# Side-chain requirements for an antibody against a Paracoccus protein

A single methionine, set in a helix just beyond a pair of aspartates, marks the site considered here. The target is the haemolysin-type calcium binding-related domain-containing protein of Paracoccus sphaerophysae, and the binder is an antibody Fv. Every structure and outcome reflects a computational model's reading of the interface, not an experiment.

Target sequence: MSGGYGRDQFIFDGGRDMIRDFDAAQCELIRINVDGFDSYDDVMAVATQQGDDAVFTLGQWKVLTLDNVKLSELSADHFFFA

Starting design: VH: QVQLQESGPGLVAPSQSLSITCTVSGFSLSSRKINWVRQPPGKGLEWLGMIVTEDLPFYNSALKSRLSISKDNSKSQVFLKMNSLHTDDTARYYCARLRGFPLDYWGQGTTLTVSS VL: DIVLTQSPASLSASVGETVTITCRASGNVDYFLAWYQQKQGKSPQLLVYSASTLADGVPSRFSGSGSGTQYSLKINSLQPEDFGSYYCQHKYSIELTFGGGTKLEIK

Co-folded model of the target and the binder:
Amino acid sequence: MSGGYGRDQFIFDGGRDMIRDFDAAQCELIRINVDGFDSYDDVMAVATQQGDDAVFTLGQWKVLTLDNVKLSELSADHFFFA
Amino acid sequence: QVQLQESGPGLVAPSQSLSITCTVSGFSLSSRKINWVRQPPGKGLEWLGMIVTEDLPFYNSALKSRLSISKDNSKSQVFLKMNSLHTDDTARYYCARLRGFPLDYWGQGTTLTVSS
Amino acid sequence: DIVLTQSPASLSASVGETVTITCRASGNVDYFLAWYQQKQGKSPQLLVYSASTLADGVPSRFSGSGSGTQYSLKINSLQPEDFGSYYCQHKYSIELTFGGGTKLEIK
């Protein structure tokens, strides 16, 4: 998944997806639509810093990667829960 | 009031299995993630694993072949099982609540002694 | 895997002194570092998270600092209730890793 200019919204509901152009400084948003993940704390519980990438393991077949993003750049303001 | 309470068998023989229950109150078990941590006598803390959803446990990689963590959200209970016990598994076993990354509330712990 | 090395392993100090305990990570943990206090016979209690944020109810004489691989817990004007063991912890991945601990004893 790729975002454009400005405050983009990305949607994750499963599978193995990569967001290549997520910009935390632009306050871009990720909508998490996965059962059992209802808050920022939930996604951070399954977060891994894998080299330069932030990886979230929300299930065996539900893996979200933010390309070239540090976990420390993220906050509750970057996530929306459906 | 957030509370976590562990209950377990106290004394178990080597090669047998451990079963400990963590009962929580003051929060929804579906909204917060429970972790298991143990502390051998006079030693430091060792993370054992956590349960995120009823189908999504994670384990300490060194111990995962012997561990099983499950939960029942409707009963506000989390379960730790460990097989093939050794005397080295003698420790105080804690459940603790994860808030994103730190463990903000801990149970008082339950002591397991593995002895013949 | 990122290993946490605490120093010193034990420390003796008097009431009213200021002490500093350090936690060195074998790789960058990027402020994902917490500190816990454990009094004899009790459960650990969260003191500091995100390297420098005090948990609710923690006295301001405690402070955390650091970045990258080097982190510290400072206790100003030690009180009798501050004696016990202190652990650092990081969560670089799904697994939680604790330091080996620092025992703070009355001199």

Antibody residues carry H: (heavy) or L: (light) and are numbered sequentially along each chain; target residues have no prefix. Initially, the heavy chain meets the acidic D41 and D42 and nearby nonpolar residues, while the light chain covers M44 to Q49, L71 and S72. Each trial modifies the best design so far, called the reference.

## 1. H:F101T + L:I94L

H:F101, in CDR-H3, has no stable target contact, while L:I94, in CDR-L3, rests against V46. Given both edits, the model expects improved binding, and the variant becomes the reference.

H:T101 grazes M44, L:L94 keeps the V46 contact, and L:Y92 now reaches L71. Removing an idle ring or reshaping the aliphatic side chain may help the loops settle, but neither edit can be credited alone.

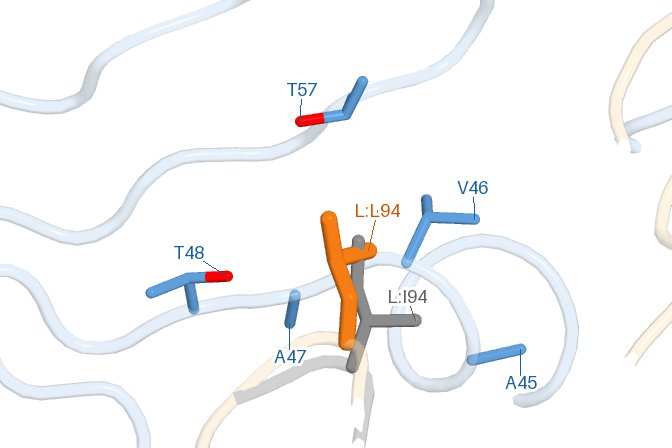
L:I94L, with the old side chain gray, the new one orange, and target residues including V46, T48 and T57 blue. Here and below, any dashes link polar atoms that lie close in one sampled model; some don't hold up in repeat predictions, and the text doesn't count them.

## 2. L:K91L

L:K91, in CDR-L3, lies against A45 and hydrogen-bonds to its backbone. When binding is computed for the leucine variant, the result is a large loss relative to the reference.

The complex cannot be placed reliably. Leucine has no side-chain donor, so loss of the hydrogen bond is a plausible cause.

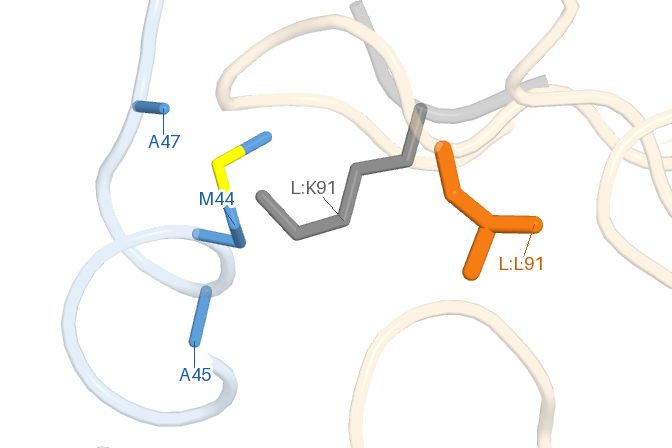
L:K91L superimposed on the reference pose, beside M44, A45 and A47.

## 3. L:F32L

The ring of L:F32, in CDR-L1, covers M44, L71 and S72. Following the change to leucine, predicted binding is sharply reduced.

No dependable arrangement emerges. Leucine is also hydrophobic, which suggests that this patch needs the breadth of a ring to span its helical segments.

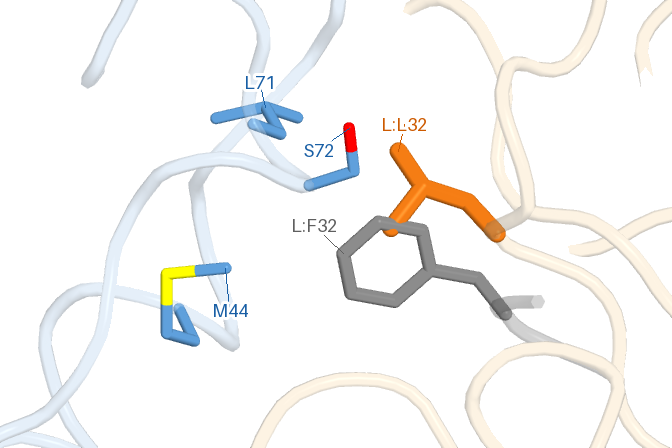
L:F32L with M44, L71 and S72.

## 4. H:T53H

H:T53, in CDR-H2, only brushes the loop formed by D35, G36 and F37. In the histidine variant, modelled recognition of the target is far poorer than in the reference.

The new contacts are uncertain. An imidazole may be too bulky where the smaller threonine already skims the target.

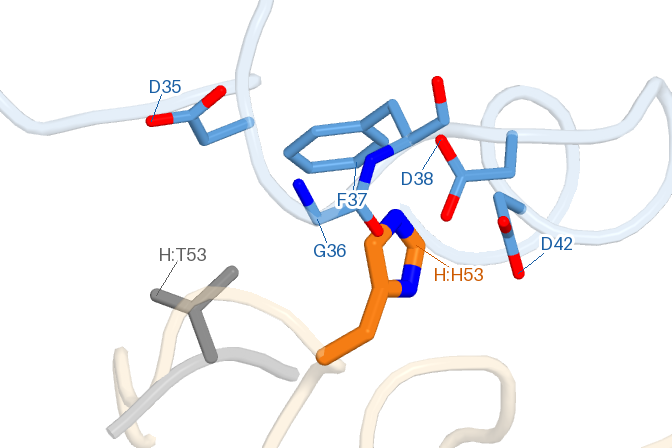
H:T53H overlaid on the reference pose, near D35, G36 and F37.

## 5. H:K33F

H:K33, in CDR-H1, lies against D42, forms a salt bridge with it, and hydrogen-bonds to the G36 backbone. Consider phenylalanine here, which tends to improve predicted binding. The edit is carried forward.

The ring settles against F37, D42 and A45. Burying this partly nonpolar surface probably outweighs the lost polar bonds, whose value is offset by the cost of stripping water from charged groups.

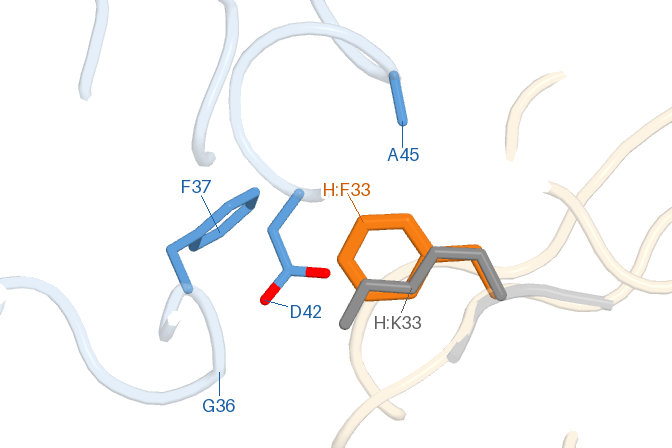
H:K33F among G36, F37, D42 and A45.

## 6. H:L98I

H:L98, in CDR-H3, sits against A45. Given isoleucine, the model expects better binding, and the reference takes up this edit too.

H:I98 touches the same alanine, so the contacts do not explain the gain. Branching closer to the backbone may refine the fit or steady the loop.

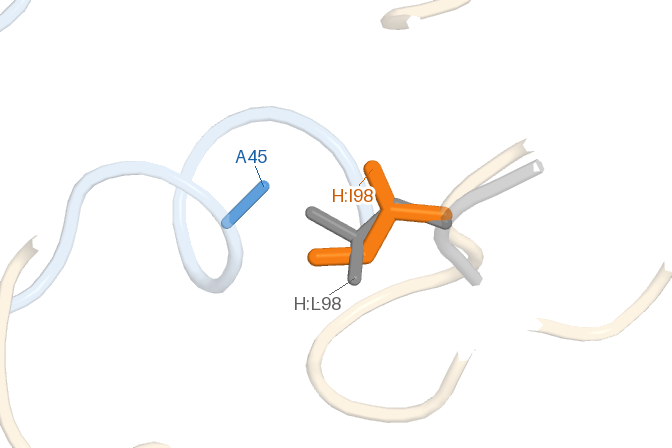
H:L98I beside A45.

## 7. H:F33L + L:S93N

H:F33 covers F37, D42 and A45, while L:S93, in CDR-L3, meets T48. Computed binding for this double variant shows a large loss relative to the reference.

Neither new residue can be located with confidence. Leucine may underfill the ring's space, and asparagine may fit poorly beside T48, but this trial cannot separate the two effects.

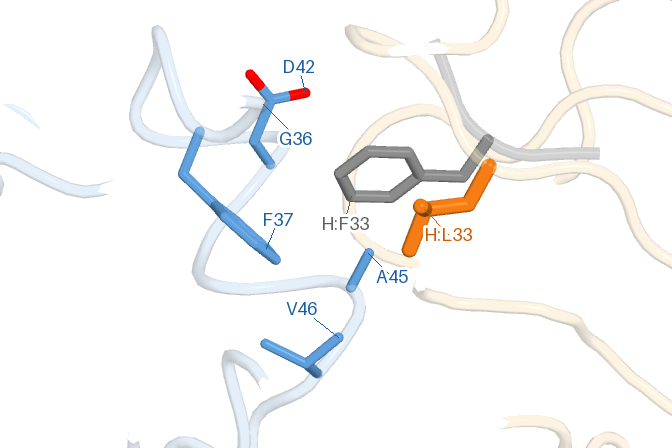
H:F33L with F37, D42, A45 and neighbouring target residues.

## 8. L:D30T

L:D30, in CDR-L1, hydrogen-bonds to S72. Following its replacement by threonine, predicted binding is reduced.

L:T30 touches S72 without that bond. Elsewhere, L:F32 loses S72, L:Y92 loses its backbone hydrogen bond with Q49, and L:L94 loses a T57 contact present in the reference. The aspartate may therefore help position the light chain as a whole.

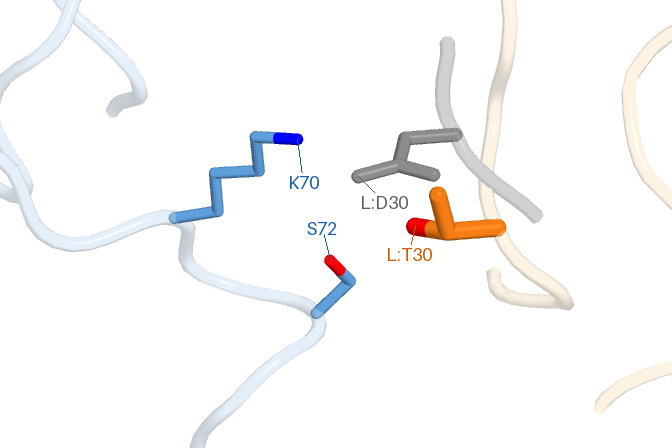
L:D30T near K70 and S72.

## 9. L:Y92L

L:Y92, in CDR-L3, lies against Q49 and L71, and its backbone hydrogen-bonds to that of Q49. In the leucine variant, predicted recognition is about equal to that of the reference, which keeps its tyrosine.

The backbone bond survives while the packing disappears, suggesting that the main chain does the important work.

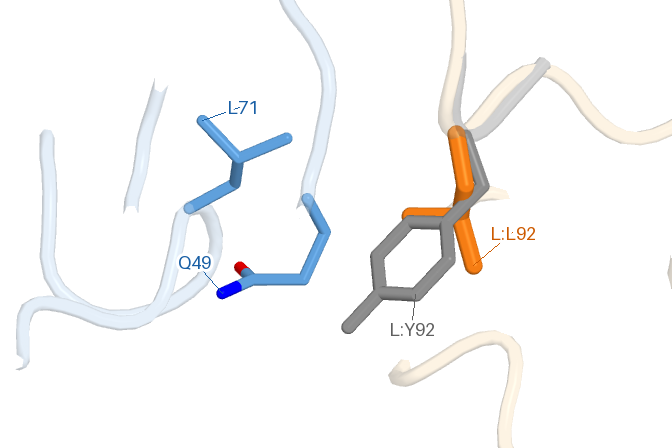
L:Y92L with Q49 and L71.

## 10. L:Y92N

The same tyrosine, with its backbone bond to Q49 and its packing against Q49 and L71, now gives way to a small polar residue. Asparagine tends to leave modelled binding alone, and the reference stands.

Again only the backbone bond remains. Similar results from such different side chains strengthen the inference that the ring is dispensable.

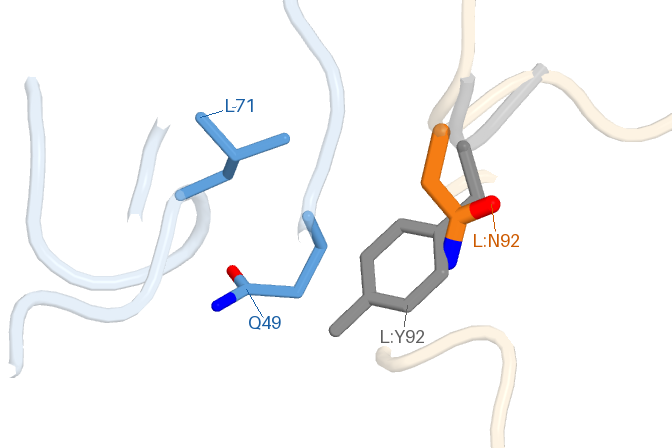
L:Y92N beside Q49 and L71.

## 11. H:F33K + L:Y92E

Lysine returns in place of the H:F33 ring that covers F37, D42 and A45, while glutamate replaces L:Y92 beside Q49 and L71. Given this pair, the model expects greatly diminished binding.

No trustworthy pose results. Undoing the gain of trial 5 probably contributes, although earlier designs accommodate that lysine. A charge near the nonpolar L71 may add a penalty, but the glutamate's effect is not isolated.

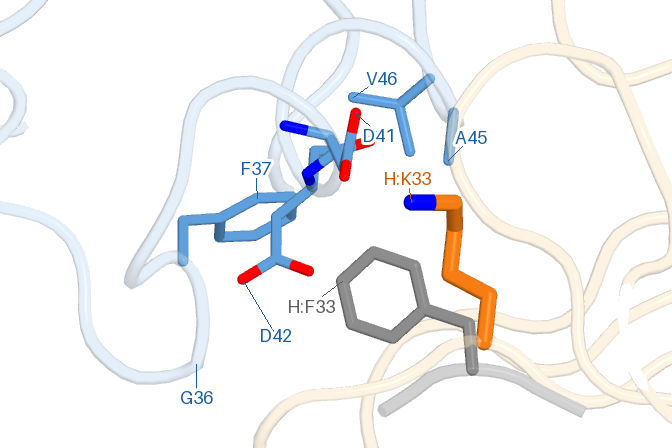
H:F33K superimposed on the reference pose, with target residues including F37, D42 and A45.

## 12. H:G100V

H:G100, in CDR-H3, makes only glancing contact with D41, M44 and A45. When binding is computed with valine here, the result is a large loss against the reference.

H:V100 presses on D41 and M44, while L:L94 loses T57. The added bulk may prop the interface apart, or the loop may need a backbone conformation that glycine adopts more easily.

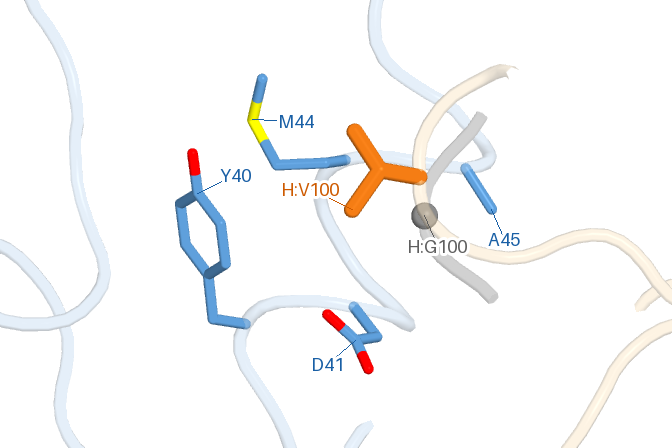
H:G100V facing Y40, D41, M44 and A45.

## 13. L:K91F

An aromatic ring replaces L:K91, which touches A45 and bonds to its backbone. Following this edit, predicted binding falls steeply.

The model finds no convincing placement. Phenylalanine, like leucine in trial 2, offers nonpolar surface but no side-chain donor, which points again to the lysine's hydrogen bond.

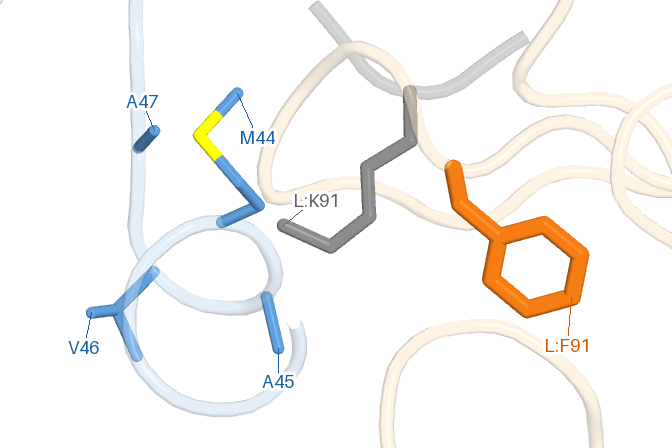
L:K91F alongside M44, A45, V46 and A47.

## 14. L:L94Y

L:L94 nestles against V46 and T57. In the tyrosine variant, modelled recognition is much poorer than in the reference.

L:Y94 leaves both partners and merely skims A47 and T48, while H:F58, in CDR-H2, picks up contact with V46. The ring seems too large for the space that leucine occupies.

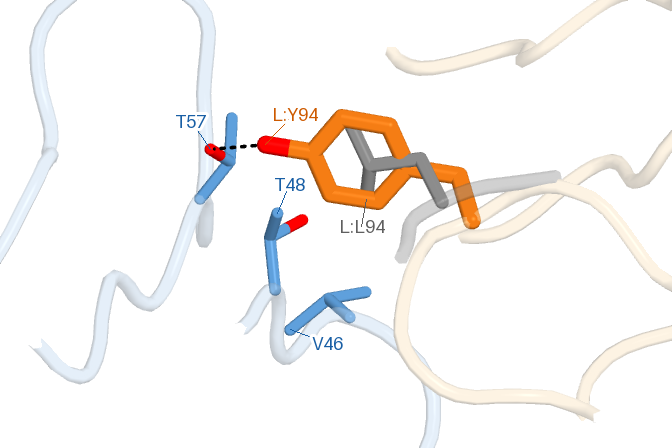
L:L94Y with V46, T48 and T57.

## 15. L:F32Y + L:L94I

L:F32 covers M44, L71 and S72, and L:L94 spans V46 and T57. Consider these conservative edits together, which tend to worsen predicted binding.

L:Y32 retains the ring's contacts and adds hydrogen bonds to the backbone of L71 and S72, whereas L:I94 reaches only V46. The new bonds may not repay the hydroxyl's desolvation, or the missing T57 contact may dominate; either edit could be responsible.

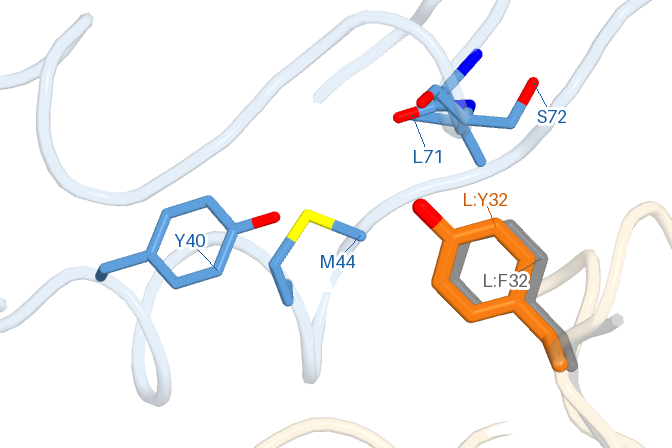
L:F32Y among Y40, M44, L71 and S72.

## 16. L:S93N

L:S93, which rests against T48, is now changed on its own. Given asparagine, the model expects diminished binding.

L:N93 only brushes T48 and Q50, and its neighbours lose contacts too: L:Y92 its backbone bond with Q49, and L:L94 its packing against T57. The larger residue probably shifts CDR-L3 away from the strand. The loss is milder than in trial 7, suggesting that H:F33L also contributes there.

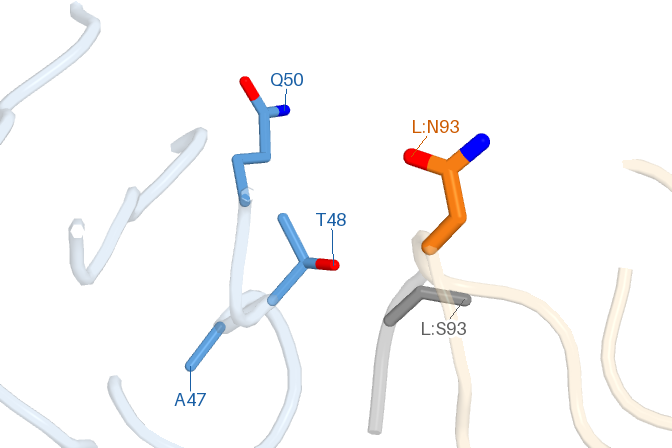
L:S93N near A47, T48 and Q50.

## The resulting design and the target's preferences

The best design is the reference set in trial 6, which carries H:K33F + H:L98I + H:F101T + L:I94L. Its interface is confidently modelled, and its predicted binding is far better than that of the start.

Final design: VH: QVQLQESGPGLVAPSQSLSITCTVSGFSLSSRFINWVRQPPGKGLEWLGMIVTEDLPFYNSALKSRLSISKDNSKSQVFLKMNSLHTDDTARYYCARIRGTPLDYWGQGTTLTVSS VL: DIVLTQSPASLSASVGETVTITCRASGNVDYFLAWYQQKQGKSPQLLVYSASTLADGVPSRFSGSGSGTQYSLKINSLQPEDFGSYYCQHKYSLELTFGGGTKLEIK

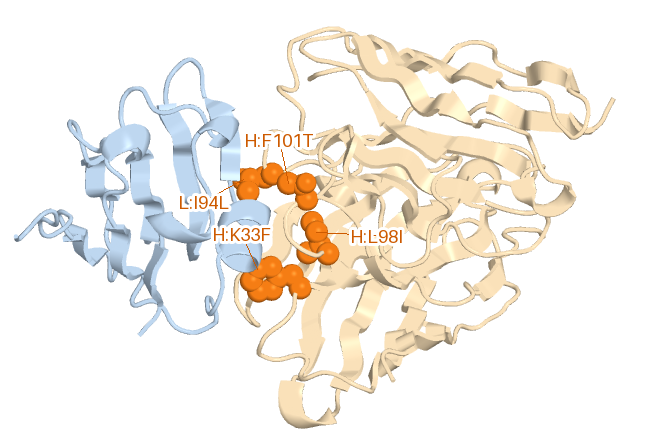
The final complex, with the target pale blue, the binder pale orange, and side chains that differ from the start as orange spheres.

The predictions favor closely fitted nonpolar contact around the helix bearing M44, A45 and V46, despite the acidic residues nearby. Phenylalanine suits both H:33, over F37, D42 and A45, and L:32, over M44, L71 and S72. Isoleucine is preferred at H:98 against A45. Leucine at L:94 spans V46 and T57, although its advantage over isoleucine is seen only in paired edits.

The favored polar contacts are specific: lysine at L:91 bonding to the A45 backbone, aspartate at L:30 bonding to S72, and the L:92 backbone pairing with Q49. Tyrosine, leucine and asparagine serve about equally at that last position.

The predictions argue against nonpolar replacements for L:K91, against shrinking either phenylalanine, and against tyrosine at L:94. They also favor keeping H:T53, H:G100 and L:S93 small, since light contact with this target need not mean there is room to fill.